Designing a minibinder for a pyridoxamine 5'-phosphate oxidase domain

The binder covers a face made mostly of β-strands, edged by loops and a helix, where aromatic and aliphatic side chains lie among polar ones. The target is a pyridoxamine 5'-phosphate oxidase N-terminal domain-containing protein from Candidatus Tectomicrobia. Every structure and outcome here is computed, and none is measured.

Target sequence: MAVPIPESHMRLLTEPIIAHLATIMPDGRPQVNPVWCDYDGTNVRVNAADDRQKSRNMVKRHYATVFLADGPYFWMEIRGRVIDVTKDGAMDHMHVMAKKYTGRDRYTPLREGETRVMYTIDPERVVVFGS

Starting binder, 82 residues: NDNIIEIVKAEVVKVKKNGKDYYVAVTITKKGNKYTAFFFIFPADGEDSDHPLHFFSIEWFGDGDFDDFDFDFDDILDFIFR

Predicted starting complex, target first:
């Protein structure tokens, strides 16, 4: 069951703030990537173009952590479970992301034949700092 | 139009401190002239974790293009684990 996002820190998800996605590689080494994200009112969604490694990390382990910060004294850590991985609607999701982060209504693929995957992350624990 | 956020650097290094191994992940972003570095400290001694032991960030301002930064990860761990 998704933990609600504290209202005090909700803007970290709704404003165009770069998220930092932490996953675990097969050898136990962490992988941390800056990513675009959004929030559908319940879950955090992340989109990846050609991330065979980060996709495998999230599918194999089913866990991911999303960090969002606006300076060193205002941040949120969302520890979540990956509950859906789909190509269906993933390009439409990129159009939503382009609107959020660049103001453009549509995302223009960087490469012909670009495949997008949408990851849905269910918040299980939320840790916040600052006011 | 305000600044677009650029991803400048992302790397993970393994560091030994006081007989223990850690992974230190750093990401650097730039918005206008402002740089932000995020540091994530993970255990490396046989434990799997997608949660850091510690997380913090620093900010600074710089003109022009990104210069290489040579962070001293021993000093960073000293600051964190005092």
């Amino acid at each position: 069951m998704a933990v609600p996002i504290p209202e005090s820190h909700m803007r970290l998800l709704t404003e165009p703030i770069i998220a930092h996605l932490a996953t675990i590689m097969p050898d136990g080494r962490p992988q941390v990537n800056p990513v675009w994200c959004d929030y559908d009112g319940t879950n955090v969604r992340v989109n990846a173009a050609d991330d065979r490694q980060k996709s495998r990390n999230m599918v194999k382990r089913h866990y991911a952590t999303v960090f969002l910060a606006d300076g060193p004294y205002f941040w949120m850590e969302i520890r979540g479970r990956v509950i859906d991985v789909t190509k269906d609607g993933a390009m439409d999701h990129m159009h939503v992301m382009a609107k959020k982060y660049t103001g453009r209504d549509r995302y223009t693929p960087l490469r012909e034949g670009e495949t997008r995957v949408m990851y849905t992350i269910d918040p299980e624990r939320v840790v916040v700092f600052g006011s | 139009n305000d600044n677009i956020i650029e991803i400048v650097k992302a790397e993970v290094v393994k560091v030994k401190k006081n007989g223990k191994d850690y992974y230190v992940a750093v990401t650097i972003t730039k918005k206008g002239n402002k740089y932000t570095a995020f540091f994530f400290i993970f255990p490396a001694d046989g434990e799997d974790s997608d949660h850091p032991l510690h997380f913090f960030s620093i900010e600074w301002f710089g003109d022009g293009d990104f210069d290489d930064f040579d962070f001293d990860f021993d000093d960073i761990l000293d600051f964190i684990f005092r």

Replacements are always in the binder. Each mutant is made from and compared with the incumbent, the best design so far, which changes only when a mutant outranks it.

Problem. How does Phe38Leu, in the third strand, fare?

Solution. Predicted binding is weaker. Phe38 rests against the target's His20 and Ala69, whereas the mutant cannot be placed reliably. Leucine probably lacks the reach and flat face that this spot needs.

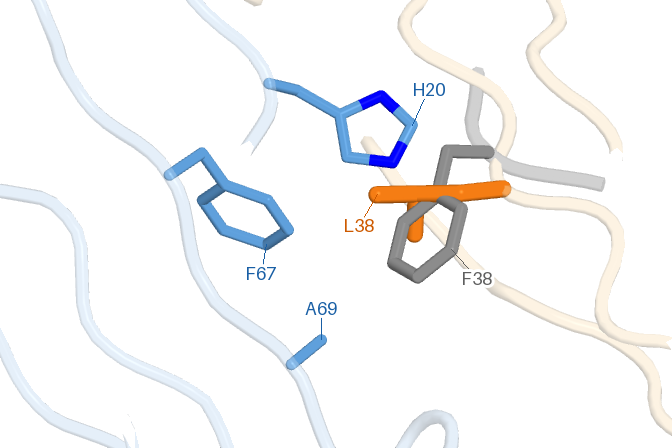
Phe38Leu near the target's His20, Phe67 and Ala69, with the old side chain gray, the new one orange and target residues blue. Dashes in these pictures mark polar contacts in a single prediction; the discussion ignores those that don't recur across predictions.

Problem. What does Pro52Asp, in a loop, do?

Solution. It is predicted to be harmful. Pro52 touches the target's Phe67, and with aspartate the binding mode becomes uncertain. A carboxylate is likely a poor neighbor for that ring and the acidic Glu77 nearby.

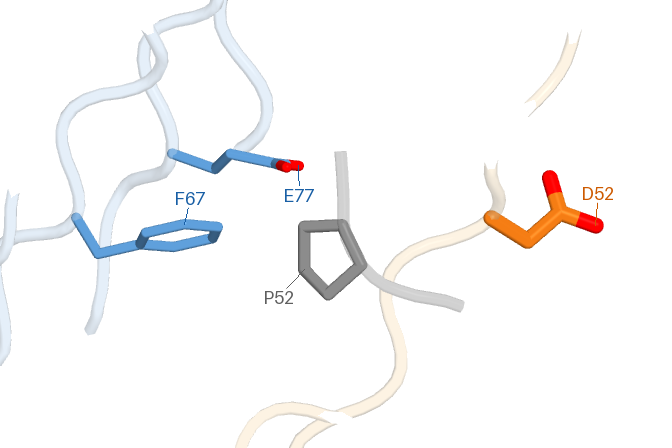
Pro52Asp laid onto the earlier pose, with the target's Phe67 and Glu77.

Problem. How does Asp50Leu, in the same loop, compare?

Solution. It comes out ahead in the prediction and becomes the incumbent. Leucine keeps aspartate's contact with the target's Tyr63 and backbone hydrogen bond to Thr65, while adding Ala22, Thr23, Ile24 and Ala64. This largely nonpolar patch seems to prefer a hydrocarbon side chain. Elsewhere, binder His51 gains a hydrogen bond to target Glu77, and binder Val12 eases off target Arg29.

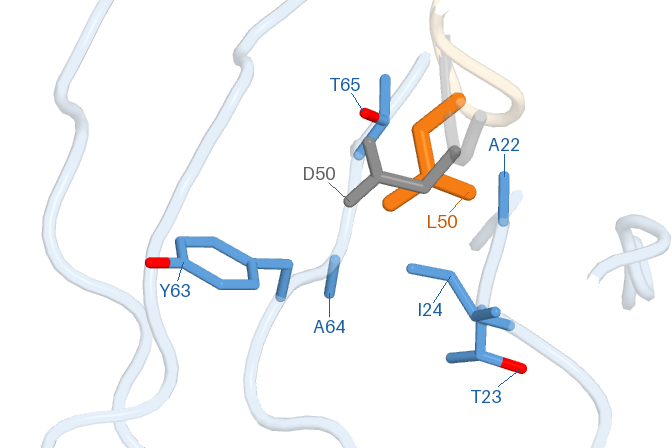
Asp50Leu with the target's Ala22, Thr23, Ile24, Tyr63, Ala64 and Thr65.

Problem. What follows from Ala10Leu, in the first strand?

Solution. The mutant ranks lower. Alanine grazes the target's Val32, Asn33 and Pro34, and leucine leans on Pro34. The contacts alone do not explain the drop, though room may be limited.

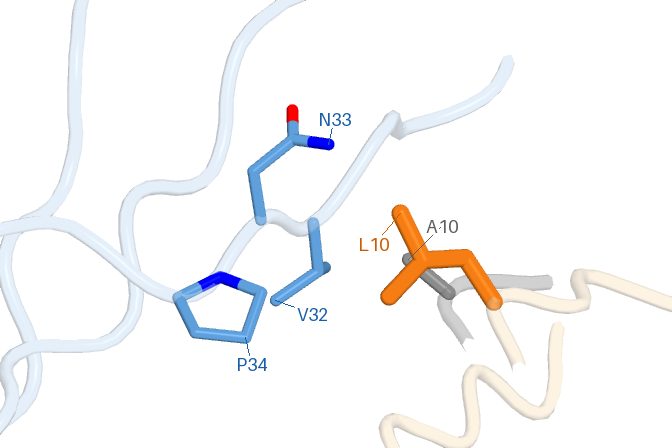
Ala10Leu with the target's Val32, Asn33 and Pro34.

Problem. What about Ala25Glu, in the second strand?

Solution. Predicted binding is much weaker. Ala25 sits against the target's Val32, and the mutant has no dependable docking position. Glutamate presumably forces bulk and charge into a snug, nonpolar space.

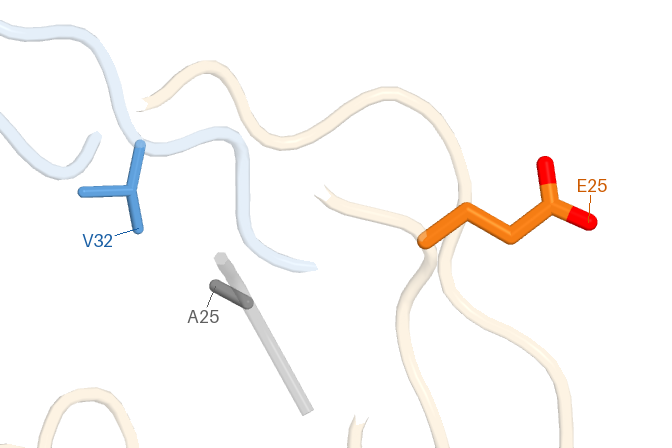
Ala25Glu laid onto the earlier pose, with the target's Val32.

Problem. How does Ser57Met, in the fourth strand, perform?

Solution. It is expected to help and is carried forward. Serine has no lasting contact, but methionine reaches the target's Gly71 and Pro72, probably because its long, flexible side chain spans the gap. Binder Pro52 also meets target Glu77.

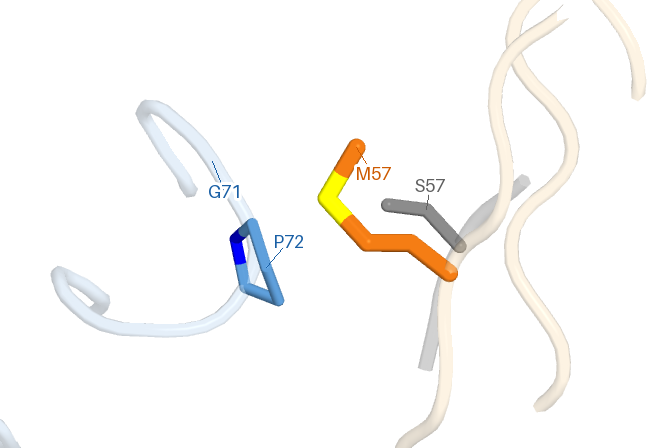
Ser57Met with the target's Gly71 and Pro72.

Problem. What is the effect of Pro52Ile?

Solution. Predicted binding is stronger, and the incumbent now includes it. In the previous design, proline contacts the target's Glu77. Isoleucine touches both Phe67 and Glu77 and makes a backbone hydrogen bond to the latter. Its nonpolar bulk and the backbone NH that proline lacks may both contribute. Binder Phe42 also settles against target Ala22.

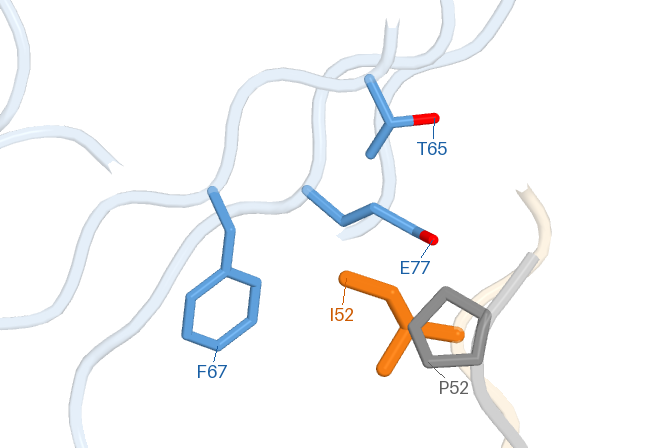
Pro52Ile with the target's Thr65, Phe67 and Glu77.

Problem. How does Ile5Pro + Leu50Asp, altering two loops, fare?

Solution. It falls far behind in the prediction. Proline still meets the target's Ile18. Aspartate retains target Ile24 and the bond to Thr65 but gives up the rest of leucine's patch, and binder Phe38 leaves target Phe67 and Ala69. The earlier Asp50Leu result implicates position 50, although proline may share the cost.

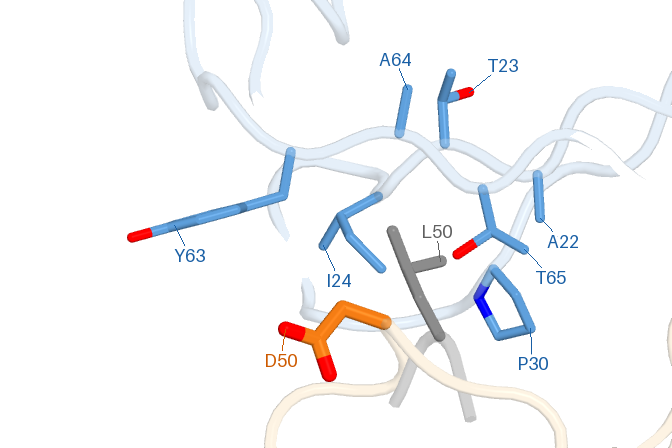
Leu50Asp with the surrounding target residues, including Ala22, Ile24, Tyr63 and Thr65.

Problem. What does Ile4Val, near the N terminus, do?

Solution. It is predicted to be harmless, with no gain. Neither side chain holds a consistent contact with the target, so trimming one carbon probably matters little.

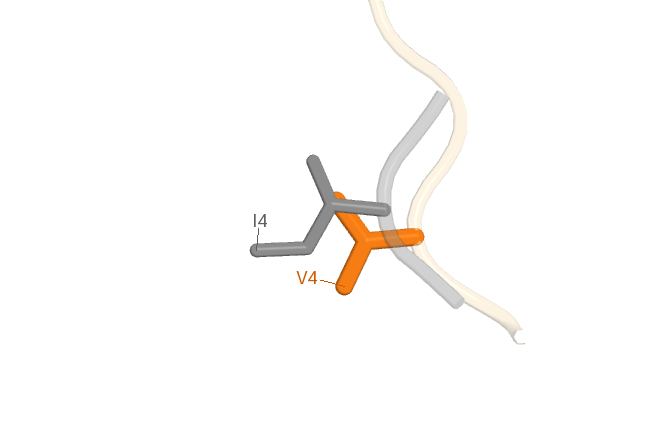
Ile4Val, with no target residue close enough to draw.

Problem. How does the loop replacement His51Asp compare?

Solution. It ranks about level. Aspartate keeps histidine's contact with the target's Arg79 and adds a salt bridge to it. Binder Asp48 and Phe55 gain contacts, while binder Phe38 loses target Phe67 and Ala69. These shifts may cancel, or the charge pair may be worth little in competition with water.

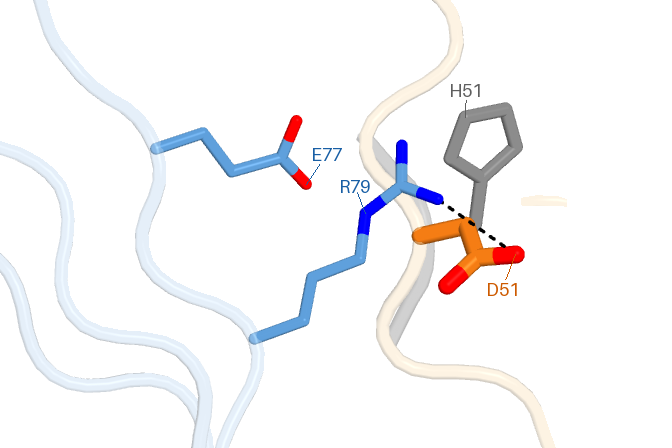
His51Asp with the target's Glu77 and Arg79.

Problem. What follows from Ala10Ser + Leu50Asp?

Solution. The pair is expected to hurt badly. Serine turns alanine's light contact into a hydrogen bond with the backbone of target Val32, but aspartate only brushes target Ile24 and loses the Thr65 bond. Binder Thr27 loses its hydrogen bond to target His20, while binder Asp48 and Ser49 gain polar contacts. Losing leucine is again a likely cause, but serine's own effect is not isolated.

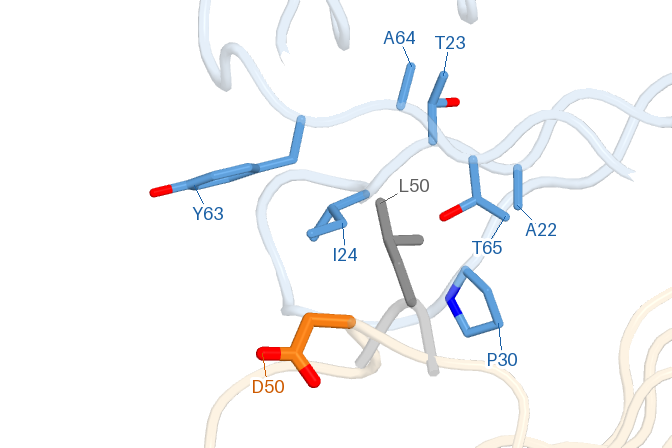
Leu50Asp with nearby target residues, including Ile24, Tyr63 and Thr65.

Problem. What about Leu50Tyr?

Solution. Predicted binding is weaker. Tyrosine keeps the target's Ile24, Tyr63 and the Thr65 bond, but misses Ala22, Thr23 and Ala64. A rigid ring apparently fits this patch less closely than branched leucine.

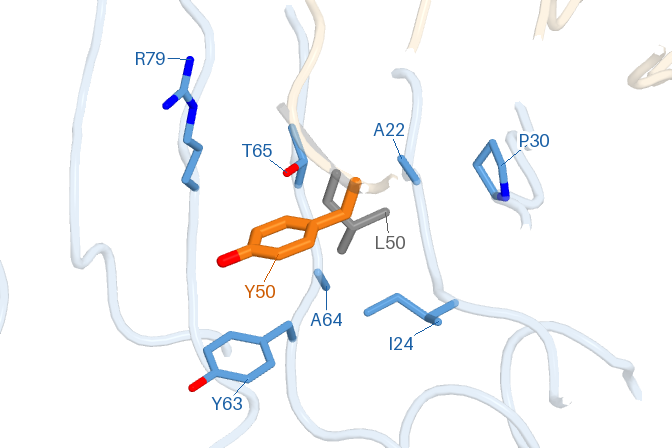
Leu50Tyr with nearby target residues, including Ala22, Ile24, Tyr63 and Ala64.

Problem. How does Phe55Tyr, in the fourth strand, perform?

Solution. The prediction is essentially unchanged. Both rings lie against the target's Phe67, Pro72 and Trp75. Tyrosine adds Ala69 and a hydrogen bond to the Gly71 backbone, while binder Phe38 loses target Phe67 and Ala69. The shared ring seems to matter more than the hydroxyl.

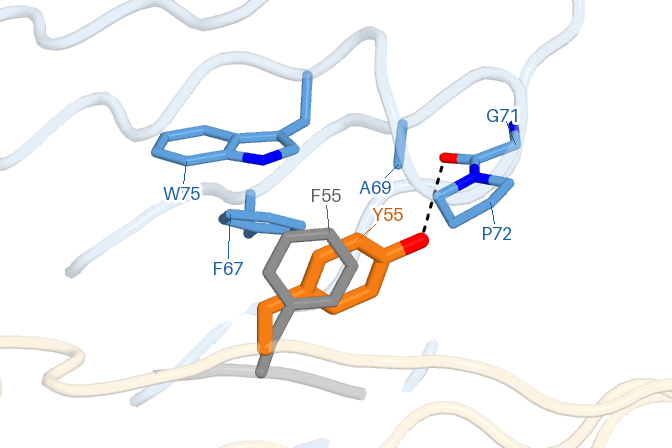
Phe55Tyr with the target's Phe67, Ala69, Gly71, Pro72 and Trp75.

Problem. What is the effect of Ile52Gly?

Solution. It ranks far lower. The contacts with target Phe67 and Glu77 vanish, including the backbone bond, leaving a faint touch on Arg79. Binder Phe38 again loses contacts, and Phe55 takes up target Ala69. Glycine has a backbone NH too, so the missing side chain and a looser loop are the likely causes.

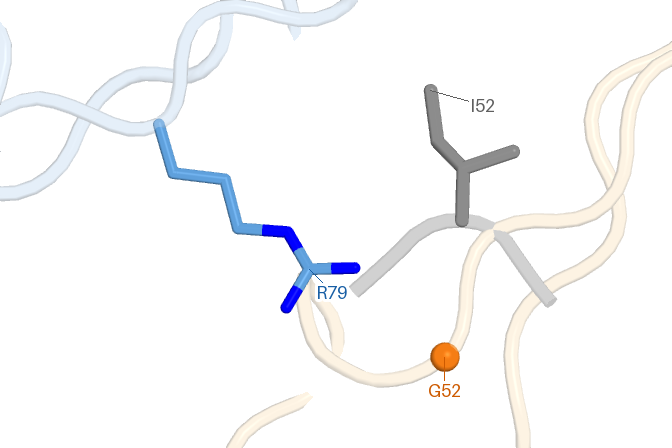
Ile52Gly, the old binder laid onto the new pose, with the target's Arg79.

Problem. What does His51Gln do?

Solution. Predicted binding stays about the same. Glutamine lies against the target's Arg79 as histidine does, suggesting that this position accepts various polar side chains.

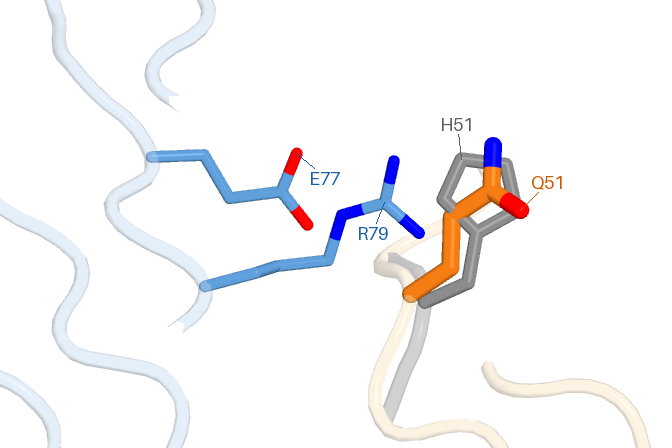
His51Gln with the target's Glu77 and Arg79.

Problem. How does Ile52Val + Phe55Ser compare?

Solution. It comes out behind in the prediction. Valine keeps the contact and bond with target Glu77 but no longer reaches Phe67. Serine touches target Phe67 but loses Pro72 and Trp75. Both shrink the nonpolar contact surface, and their effects cannot be separated.

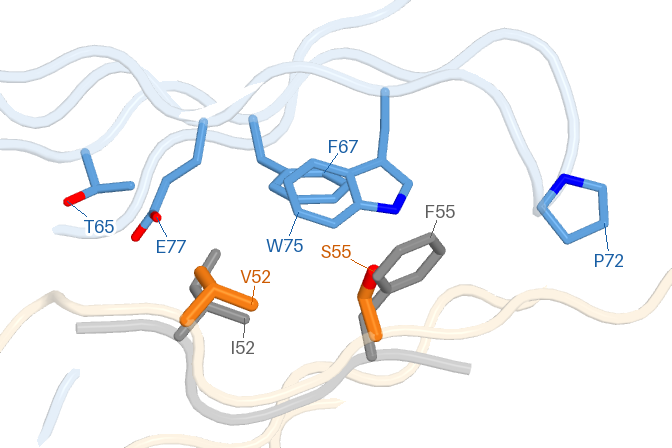
Ile52Val + Phe55Ser with the target's Thr65, Phe67, Pro72, Trp75 and Glu77.

Problem. How does Ile7Pro + Ser49Pro, in the first strand and a loop respectively, fare?

Solution. The pair is predicted to be helpful and both are kept. Pro7 only skims the target's Pro34, which isoleucine contacts fully. Pro49 trades serine's hydrogen bond to the target's Gly28 backbone for contact with Ile24. Binder Ile4 and Thr27 newly reach target Thr102 and Asn33, respectively. Proline may steady the backbone, but neither replacement can be credited alone.

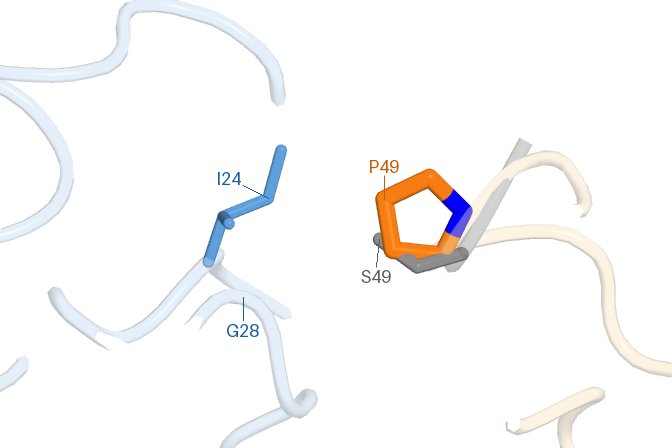
Ser49Pro with the target's Ile24 and Gly28.

Problem. What does Ile5Pro do by itself?

Solution. It is expected to hurt. Both residues touch the target's Ile18, and binder Val12 even gains contact with target Pro30, so the contacts leave the decline unexplained.

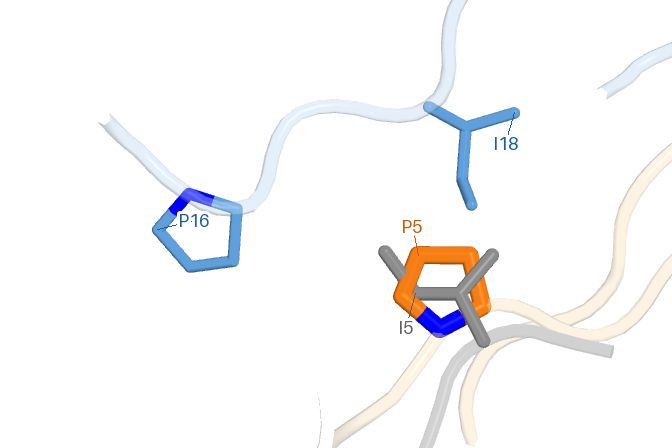
Ile5Pro with the target's Pro16 and Ile18.

Problem. What about Val12Thr, in the first strand?

Solution. It ranks much the same. Valine lightly skirts the target from Arg29 to Val32. Threonine, similar in shape, forms a backbone hydrogen bond with Arg29 and bonds to the Pro30 backbone, perhaps merely replacing bonds to water.

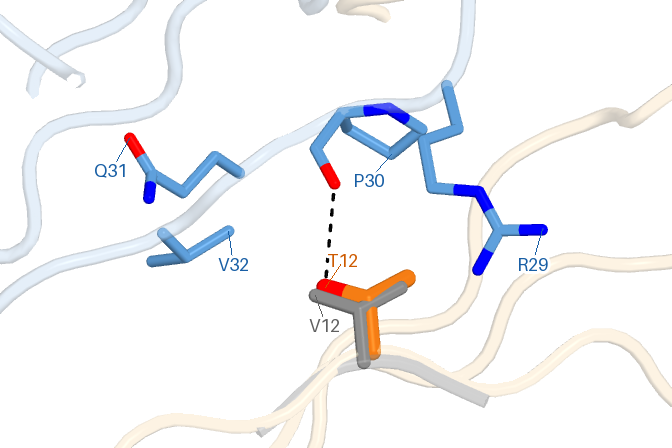
Val12Thr with the target's Arg29, Pro30, Gln31 and Val32.

The best design carries Ile7Pro + Ser49Pro + Asp50Leu + Pro52Ile + Ser57Met. It ranks far above the start, and its interface is predicted with confidence.

Final binder: NDNIIEPVKAEVVKVKKNGKDYYVAVTITKKGNKYTAFFFIFPADGEDPLHILHFFMIEWFGDGDFDDFDFDFDDILDFIFR

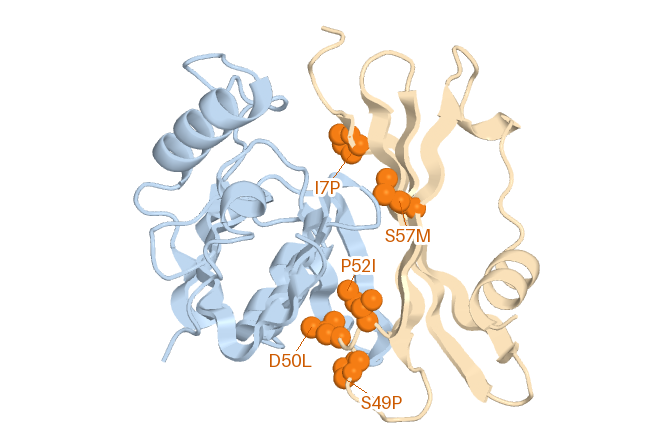
The final complex, with the target pale blue, the binder pale orange and side chains that differ from the start as orange spheres.

The predictions favor a closely fitted, mostly nonpolar binder surface. At its center, phenylalanines at 38, 40 and 42 cover the target's His20, Ala22, Pro30, Val32, Phe67 and Ala69, although only position 38 is tested. Leucine at 50 suits the patch around target Ile24 and Tyr63, isoleucine at 52 suits Phe67 and Glu77, and methionine at 57 reaches Gly71 and Pro72. Either phenylalanine or tyrosine serves at 55, beside target Trp75, while position 51 tolerates several polar residues. Prolines at 7 and 49 are favored as a pair.

The predictions argue against acidic side chains at binder positions 25, 50 and 52, leucine at 10 or 38, tyrosine at 50, glycine at 52 and proline at 5. Extra hydrogen bonds or a salt bridge from positions 12, 51 and 55 bring no clear predicted gain, whereas nonpolar side chains fitted to 50, 52 and 57 each do.